The starting design is a nanobody that rests against a largely hydrophobic patch on its target, an NAD(P)H-binding protein from Gammaproteobacteria.

Target sequence: MKRVLILGATGQIAQWVALDLGQHADVQQTLLLRNPRKLSGREPANAQVVIGDVLDKKLLRQVMVGQDIVYANLIGEDLDKQARAIIAAMQACGVHRLVFVLSLGADFGAP

Starting binder: DVQLVESGGGLVQPGGSLRLSCAASESLSKYPFMAWYRQGPGEQRELVAVIIDGVAAQYADSVKGRFTISRDNAKNMVYLLMSNLRPEDTAVYYCNRLNKRPWGQGTQVTVSS

Modelled complex:
Amino acid sequence: MKRVLILGATGQIAQWVALDLGQHADVQQTLLLRNPRKLSGREPANAQVVIGDVLDKKLLRQVMVGQDIVYANLIGEDLDKQARAIIAAMQACGVHRLVFVLSLGADFGAP
Amino acid sequence: DVQLVESGGGLVQPGGSLRLSCAASESLSKYPFMAWYRQGPGEQRELVAVIIDGVAAQYADSVKGRFTISRDNAKNMVYLLMSNLRPEDTAVYYCNRLNKRPWGQGTQVTVSS
């Protein structure tokens, strides 16, 4: 059983990842999102939805416990702050695997 | 503002390798993102690789499997190991805090037979 924490689950790319992982019986997902309405009726059977913000340190640590891998779709203005919160929670819970995607909706590489 | 100085560029044949270095004027430990960009002749600057604190990296599709970003916070260094270089990789390479001023002068990489 592989346990996957998905952060930024309301993003379109993260939703595609969650749906793809939902086809795997050996996977258990936790989706941390701020607005559950974007997933209404679309949650994979192997997914637990947790409502909250990645910047909520207590909640982030709670959902991080026992996770094998973190998938983070990082978007918005507070990218550094989000990254620091994620890394701190991973360190506190002994999680060492992170895959991240910067949002495609913004041109993060352009000067 | 942190100053970033790129080095390690040069002329290399296709299929060759180079390691670029980026020296920072202050501690990098407070910057969770570090990145490499490149700018080819007549082109806009594009993101090549991003690293979060040394635990995770993302790469442009054009360099996946060939380039590796790393960082050493104790030495205030960021690296880009480039393998299997192609003429299309010819560019000035810049180290940066994920599109934040100021930009360094960059280091020229030229891949030519």

Numbering runs sequentially along each chain, not by an antibody scheme. In the binder's CDR1 loop, Pro32 and Phe33 meet the target helix around Asp80 and Ala83. In CDR2, Val50, Ile52, Ala56 and Gln58 gather around Phe100 on a target strand. The binder's Leu98, in CDR3, touches target Leu102, and framework Tyr37 hydrogen-bonds to the backbone of target Phe108.

Every structure and verdict here comes from computation, not measurement. Each round mutates the current lead, initially the starting design.

## Round 1: Position 99

Problem: Binder Asn99, in CDR3, grazes target Phe108, Ala110 and Pro111. What does glycine in place of Asn99 do?

Solution: The mutation is predicted to be harmless, but is not kept. Glycine makes no lasting contact, suggesting that the asparagine adds little here.

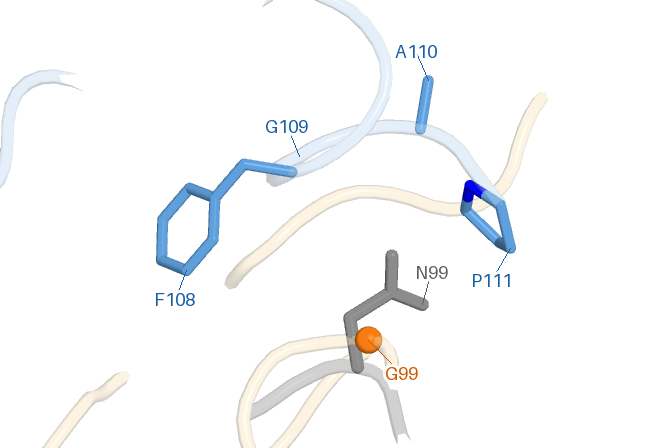
Glycine (orange) in place of Asn99 (gray), with target Phe108 to Pro111 (blue). Throughout, dashed lines are the polar contacts of just the one model drawn; the text goes by what most predictions agree on, which may be fewer bonds.

## Round 2: Positions 53 and 99

Problem: Binder Asp53 brushes target Ile87, and binder Asn99 skims the target's Phe108 loop. How do glutamate in place of Asp53 and serine in place of Asn99 fare?

Solution: The pair is predicted to be very harmful and is dropped. The binder can no longer be placed reliably, which such faint original contacts do not explain.

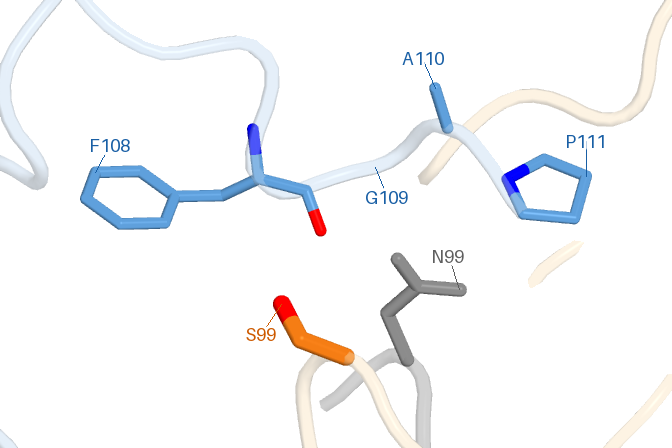
Serine in place of Asn99, overlaid on the earlier pose near target Phe108 to Pro111.

## Round 3: Position 50

Problem: Binder Val50 rests against target Phe100 and Leu102. What follows from proline in place of Val50?

Solution: Proline is predicted to be strongly harmful, so valine stays. No dependable binding arrangement emerges. Proline lacks a backbone amide hydrogen and may distort the start of CDR2.

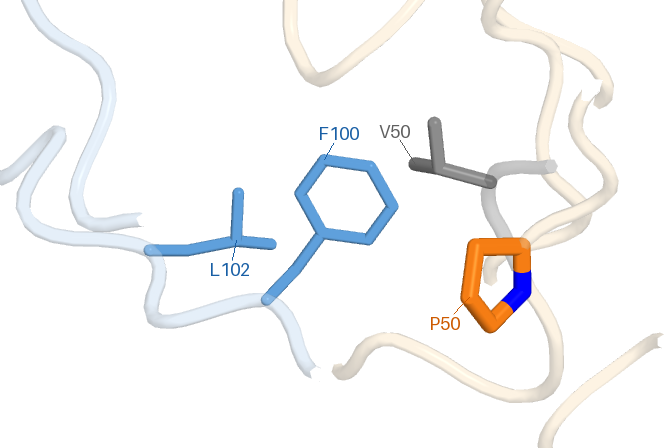
Proline in place of Val50, with target Phe100 and Leu102.

## Round 4: Position 33

Problem: Binder Phe33 contacts target Leu74, Leu79, Asp80, Ala83 and Leu102. What happens with leucine in place of Phe33?

Solution: This is predicted to be harmless, and the current lead stands. Leucine retains only target Leu79 and Ala83. However, binder Val55 now meets target Leu98, and binder Arg97 forms a salt bridge with target Asp80, which may offset the lost ring.

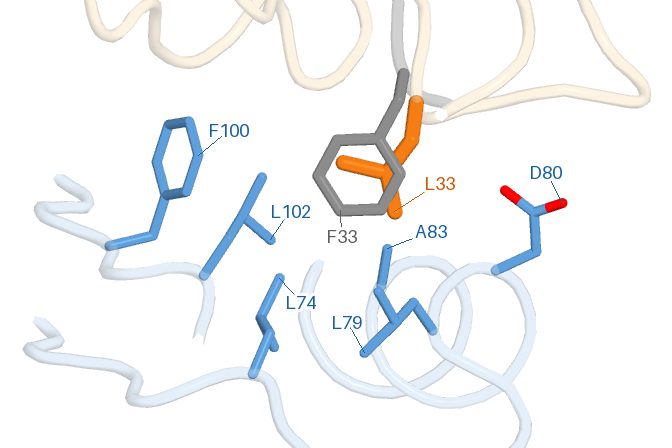
Leucine in place of Phe33, among target Leu74, Leu79, Asp80 and Ala83.

## Round 5: Positions 33, 52 and 98

Problem: Binder Phe33 spans target Leu79, Ala83 and Leu102, binder Ile52 meets target Ala83 and Phe100, and binder Leu98 touches target Leu102. What of methionine in place of Phe33, leucine in place of Ile52 and phenylalanine in place of Leu98?

Solution: The set is predicted to be harmful and is discarded. Its placement is uncertain. All three residues remain hydrophobic, so shape probably matters too.

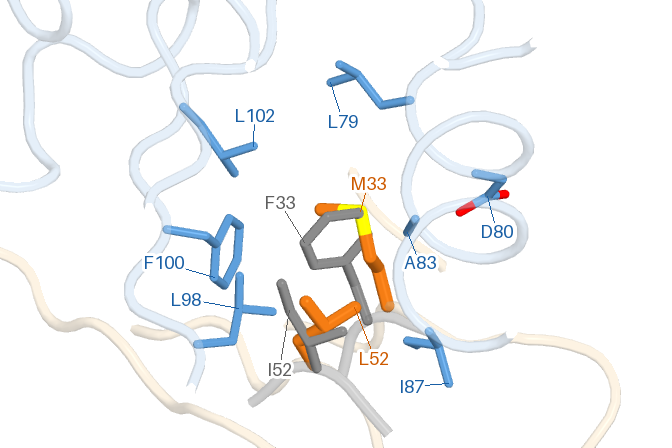
Methionine in place of Phe33 and leucine in place of Ile52, near target Ala83, Phe100 and Leu102.

## Round 6: Position 57

Problem: Binder Ala57 only just reaches target Phe100. Does methionine in place of Ala57 matter?

Solution: It is predicted to be harmless, and alanine remains. Methionine also merely grazes Phe100, so its length apparently goes unused. Binder Asn99 gains a hydrogen bond to the target backbone at Asp107, while binder Gln58 loses its bond to target Leu102.

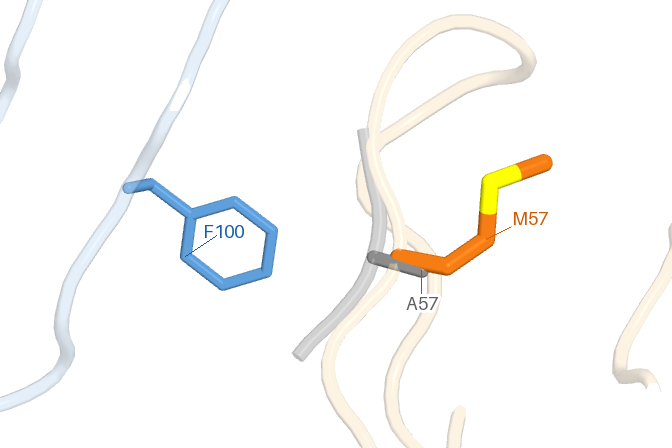
Methionine in place of Ala57, beside target Phe100.

## Round 7: Positions 30, 31 and 58

Problem: Binder Lys30 makes a backbone hydrogen bond to target Arg84, and its neighbor Tyr31 has no stable contact. Binder Gln58 touches target Phe100 and bonds to the backbone of target Leu102. How do aspartate in place of Lys30, phenylalanine in place of Tyr31 and asparagine in place of Gln58 fare?

Solution: Together they are predicted to be helpful, and all enter the current lead. Asp30 keeps the backbone bond, and Phe31 stays unengaged. Asn58 lies against target Phe100 and bonds to its backbone, while binder Val55 reaches target Leu98. The shorter amide may seat CDR2 better along the strand, though no mutation is tested alone.

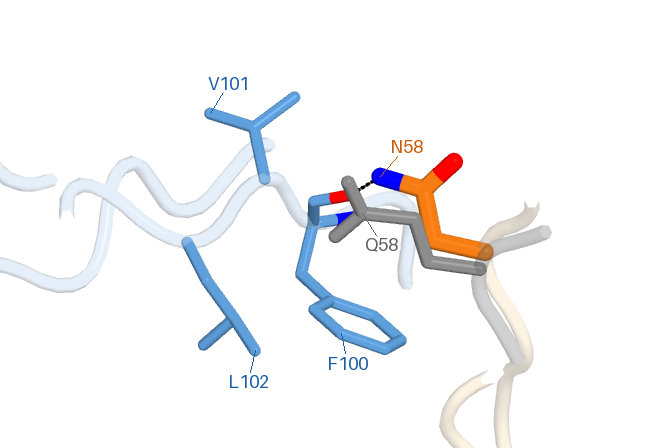
Asparagine in place of Gln58, along target Phe100, Val101 and Leu102.

## Round 8: Positions 33, 52 and 99

Problem: Binder Phe33 sits by target Leu79 and Ala83, binder Ile52 against target Ile87 and Phe100, and binder Asn99 against target Phe108. What comes of tryptophan in place of Phe33, serine in place of Ile52 and threonine in place of Asn99?

Solution: Predicted to be very harmful, the combination is rejected. No clear pose results. Tryptophan may crowd the helix, and serine may leave hydrophobic surface uncovered.

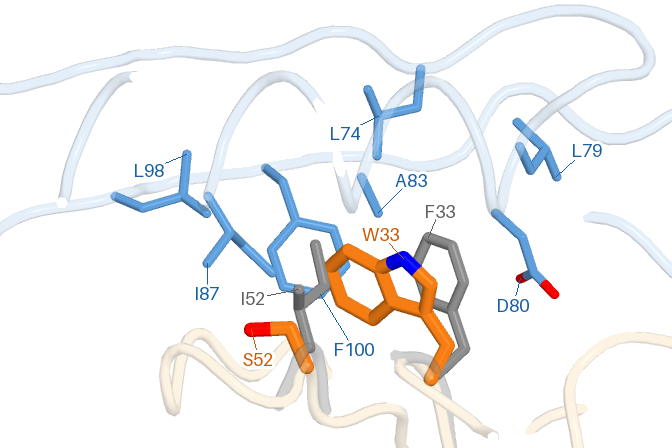
Tryptophan in place of Phe33 and serine in place of Ile52, overlaid on the earlier pose near target Leu79, Ile87 and Phe100.

## Round 9: Positions 52, 57 and 98

Problem: Binder Ile52 contacts target Ile87 and Phe100, binder Ala57 skims that same ring, and binder Leu98 meets target Leu102. What about proline in place of Ile52, isoleucine in place of Ala57 and valine in place of Leu98?

Solution: These are predicted to be severely harmful, and none is kept. The new contacts cannot be assigned. Proline could bend CDR2, while valine might fall short of target Leu102.

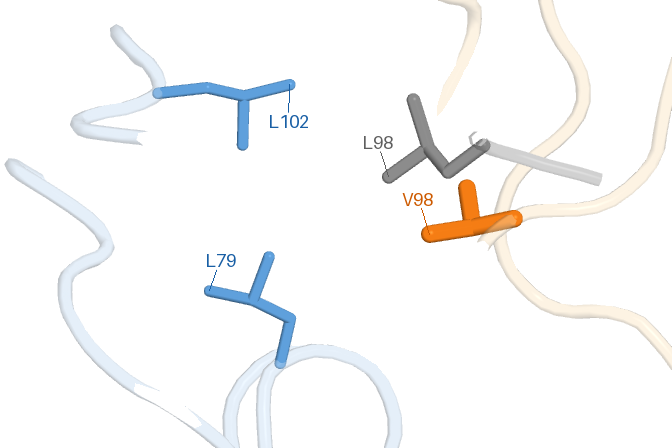
Valine in place of binder Leu98, overlaid on the earlier pose near target Leu79 and Leu102.

## Round 10: Positions 33, 52 and 56

Problem: Binder Phe33 touches target Leu79 and Ala83, binder Ile52 target Ile87 and Phe100, and binder Ala56 target Leu98 and Phe100. What do tryptophan in place of Phe33, phenylalanine in place of Ile52 and proline in place of Ala56 do?

Solution: The trio is predicted to be very harmful, leaving the current lead unchanged. The variant finds no convincing fit, perhaps because larger rings overfill the interface or proline strains the loop.

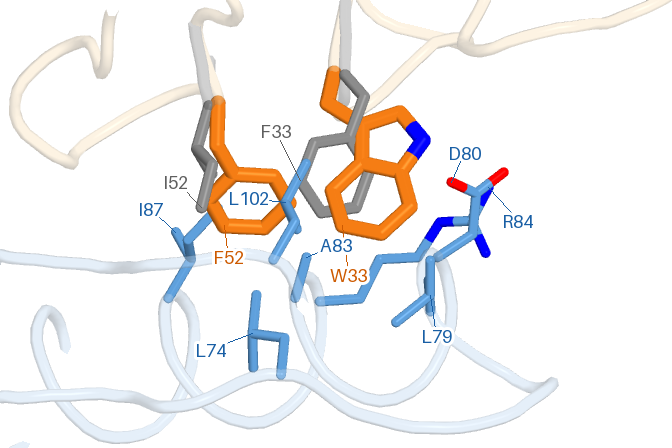
Tryptophan in place of Phe33 and phenylalanine in place of Ile52, overlaid on the earlier pose near target Leu79, Ala83 and Ile87.

## Round 11: Positions 54 and 55

Problem: Binder Gly54 has no lasting contact, and binder Val55 leans on target Leu98. What follows from asparagine in place of Gly54 and isoleucine in place of Val55?

Solution: The pair is predicted to be helpful and joins the current lead. Ile55 spans target Ile87 and Leu98, and binder Ile52 adds target Ala83 and Leu98. Fuller hydrophobic packing is a plausible reason, although Asn54, itself without a regular partner, could influence loop shape.

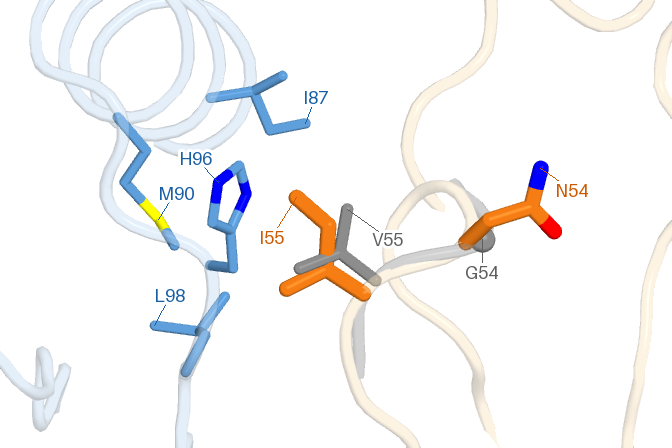
Asparagine in place of Gly54 and isoleucine in place of Val55, near target Ile87, Met90, His96 and Leu98.

## Round 12: Positions 52 and 100

Problem: Binder Ile52 nestles among target Ala83, Ile87, Leu98 and Phe100, while binder Lys100 brushes target Asp80. How do arginine in place of Ile52 and arginine in place of Lys100 fare?

Solution: They are predicted to be strongly harmful together and are dropped. The binder's position becomes uncertain. Burying a charge at position 52 is the likelier cause, though it is not isolated.

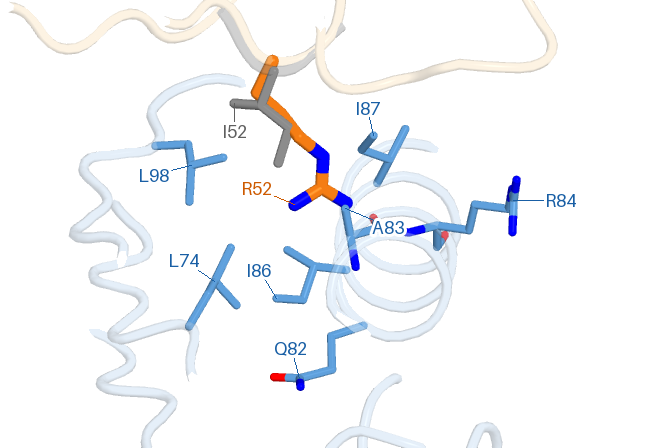
Arginine in place of Ile52, overlaid on the earlier pose near target Ala83, Ile87 and Leu98.

## Round 13: Position 33

Problem: Binder Phe33 still contacts target Leu74, Leu79, Asp80, Ala83 and Leu102. What does isoleucine in place of Phe33 do?

Solution: Isoleucine is predicted to be harmless, but is not adopted. Like leucine, it holds only target Leu79 and Ala83. Binder Leu98 gains target Leu104, while binder Ile52 loses target Ala83. A medium-sized hydrophobic side chain seems sufficient here.

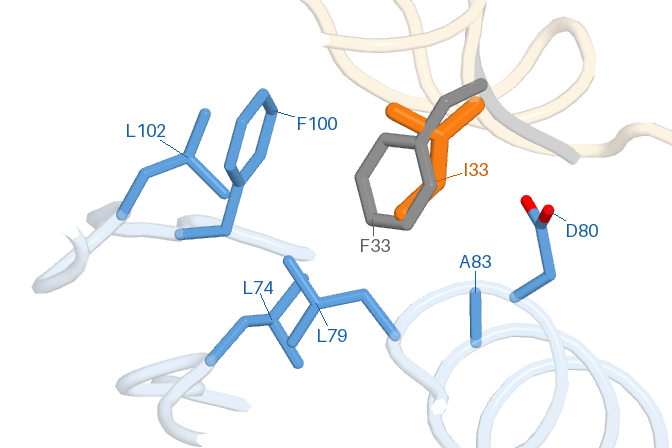
Isoleucine in place of Phe33, among target Leu74, Leu79, Ala83 and Leu102.

## Round 14: Positions 55 and 56

Problem: Binder Ile55 covers target Ile87 and Leu98, and binder Ala56 faces target Leu98 and Phe100. What happens with valine in place of Ile55 and arginine in place of Ala56?

Solution: This pairing is predicted to be very harmful and is set aside. It yields no trustworthy pose. Earlier leads accommodate Val55, so suspicion falls on the long, charged arginine facing a hydrophobic strand.

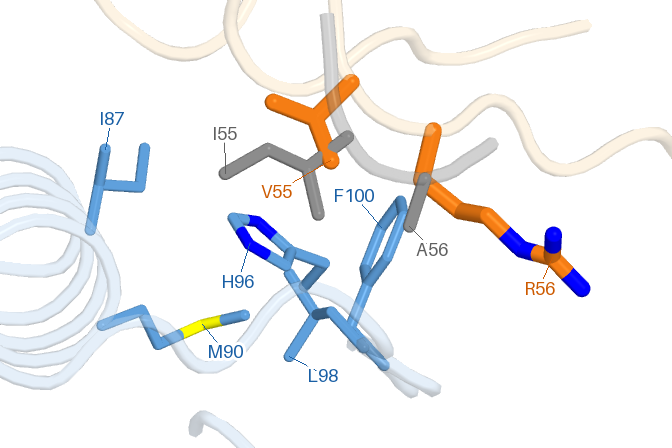
Valine in place of Ile55 and arginine in place of Ala56, near target Ile87, Leu98 and Phe100.

## Round 15: Position 58

Problem: Binder Asn58 touches target Phe100 and hydrogen-bonds to its backbone. What comes of tyrosine in place of Asn58?

Solution: Tyrosine is predicted to be severely harmful, so asparagine stays. The complex cannot be modelled with confidence. The ring is probably too bulky and unable to reproduce the backbone bonds that glutamine and asparagine make.

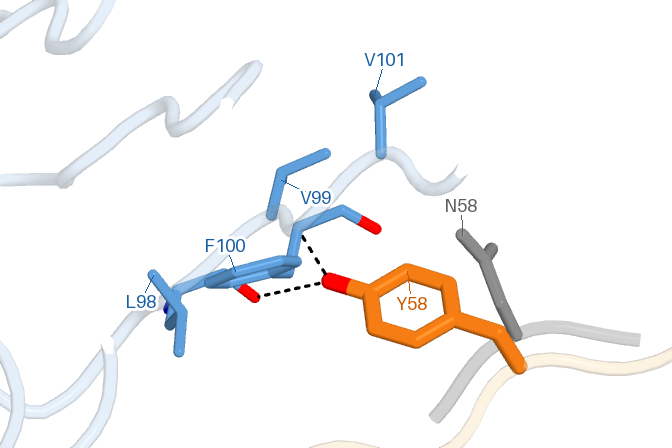
Tyrosine in place of Asn58, beside target Leu98 to Val101.

## Round 16: Positions 33, 52 and 53

Problem: Binder Phe33 and Ile52 share target Ala83 and cover the hydrophobic surface around it, while binder Asp53 rests on target Ile87. What of valine in place of Phe33, glycine in place of Ile52 and isoleucine in place of Asp53?

Solution: The set is predicted to be very harmful and goes no further. No reliable placement appears. Shrinking two central side chains may hollow out the interface.

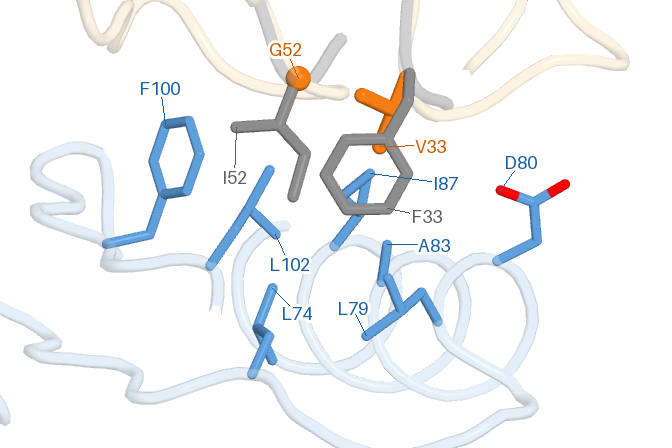
Valine in place of Phe33 and glycine in place of Ile52, overlaid on the earlier pose near target Ala83, Ile87 and Phe100.

## Round 17: Position 99

Problem: Binder Asn99 now touches target Phe108 and bonds to the backbone of target Asp107. How does aspartate in place of Asn99 fare?

Solution: Aspartate is predicted to be helpful and enters the current lead. It has no persistent contact itself, but binder Leu47, Val50 and Asn58 all gain contact with target Phe108. The charge may nudge that loop toward a better resting place. Simply losing contact seems insufficient, since glycine brings no gain in the starting design.

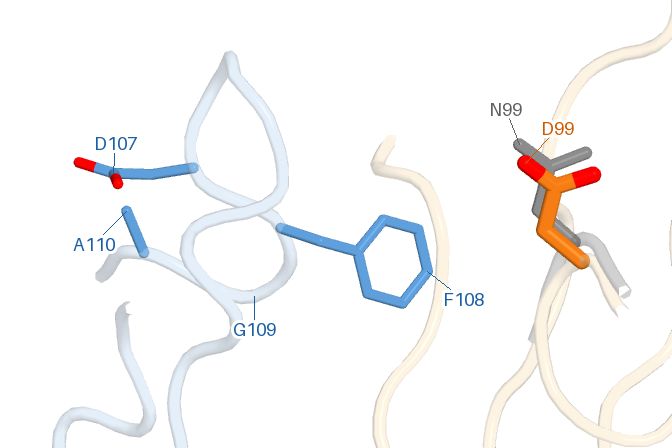
Aspartate in place of Asn99, near target Asp107 to Ala110.

## Round 18: Positions 33, 52 and 59

Problem: Binder Phe33 meets target Leu79 and Ala83, binder Ile52 covers target Ile87, Leu98 and Phe100, and binder Tyr59 grazes target Phe108. What do leucine in place of Phe33, alanine in place of Ile52 and aspartate in place of Tyr59 do?

Solution: The combination is predicted to be strongly harmful and is not kept. Its pose is unresolved. Leucine alone is tolerated in round 4, which points toward lost packing at 52 or the new charge at 59.

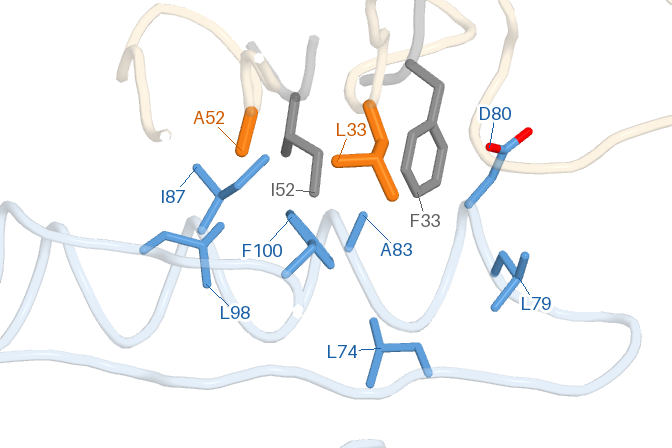
Leucine in place of Phe33 and alanine in place of Ile52, near target Leu79, Ile87 and Phe100.

## The resulting design

The best design is the lead from round 17, carrying Asp30, Phe31, Asn54, Ile55, Asn58 and Asp99. It is predicted to be far better than the start, with moderate confidence in its modelled interface.

Final binder: DVQLVESGGGLVQPGGSLRLSCAASESLSDFPFMAWYRQGPGEQRELVAVIIDNIAANYADSVKGRFTISRDNAKNMVYLLMSNLRPEDTAVYYCNRLDKRPWGQGTQVTVSS

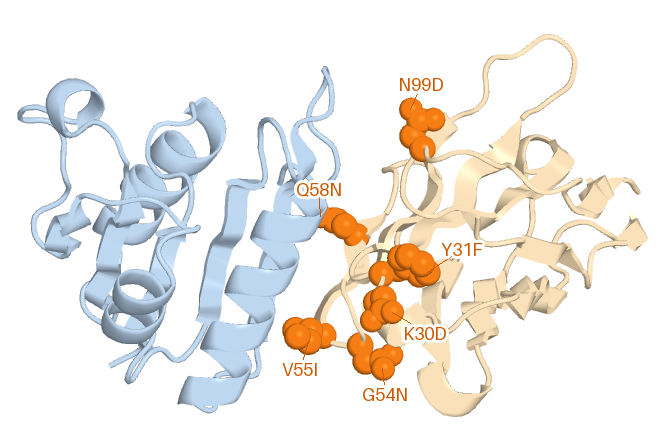
The final complex, with the target pale blue, the binder pale orange and the mutated side chains as orange spheres.

## What this target wants

The predictions favor closely fitted hydrophobic side chains across the target's helix and strand. Binder Pro32 and Phe33 cover the helix near target Ala83, with leucine or isoleucine also acceptable at 33. Binder Val50, Ile52, Ile55, Ala56 and Leu98 cover target Ile87, Leu98, Phe100 and Leu102. At the edge, the predictions favor a compact amide at binder position 58, bonding to the backbone of target Phe100 and Gly109, and aspartate at 99, with target Phe108 settling against binder Leu47 and Val50.

They disfavor proline at binder position 50 and tyrosine at 58. Every variant that replaces Ile52 or Ala56 also fares worse, although always alongside other mutations, so charge, proline and large changes in size are best avoided at both.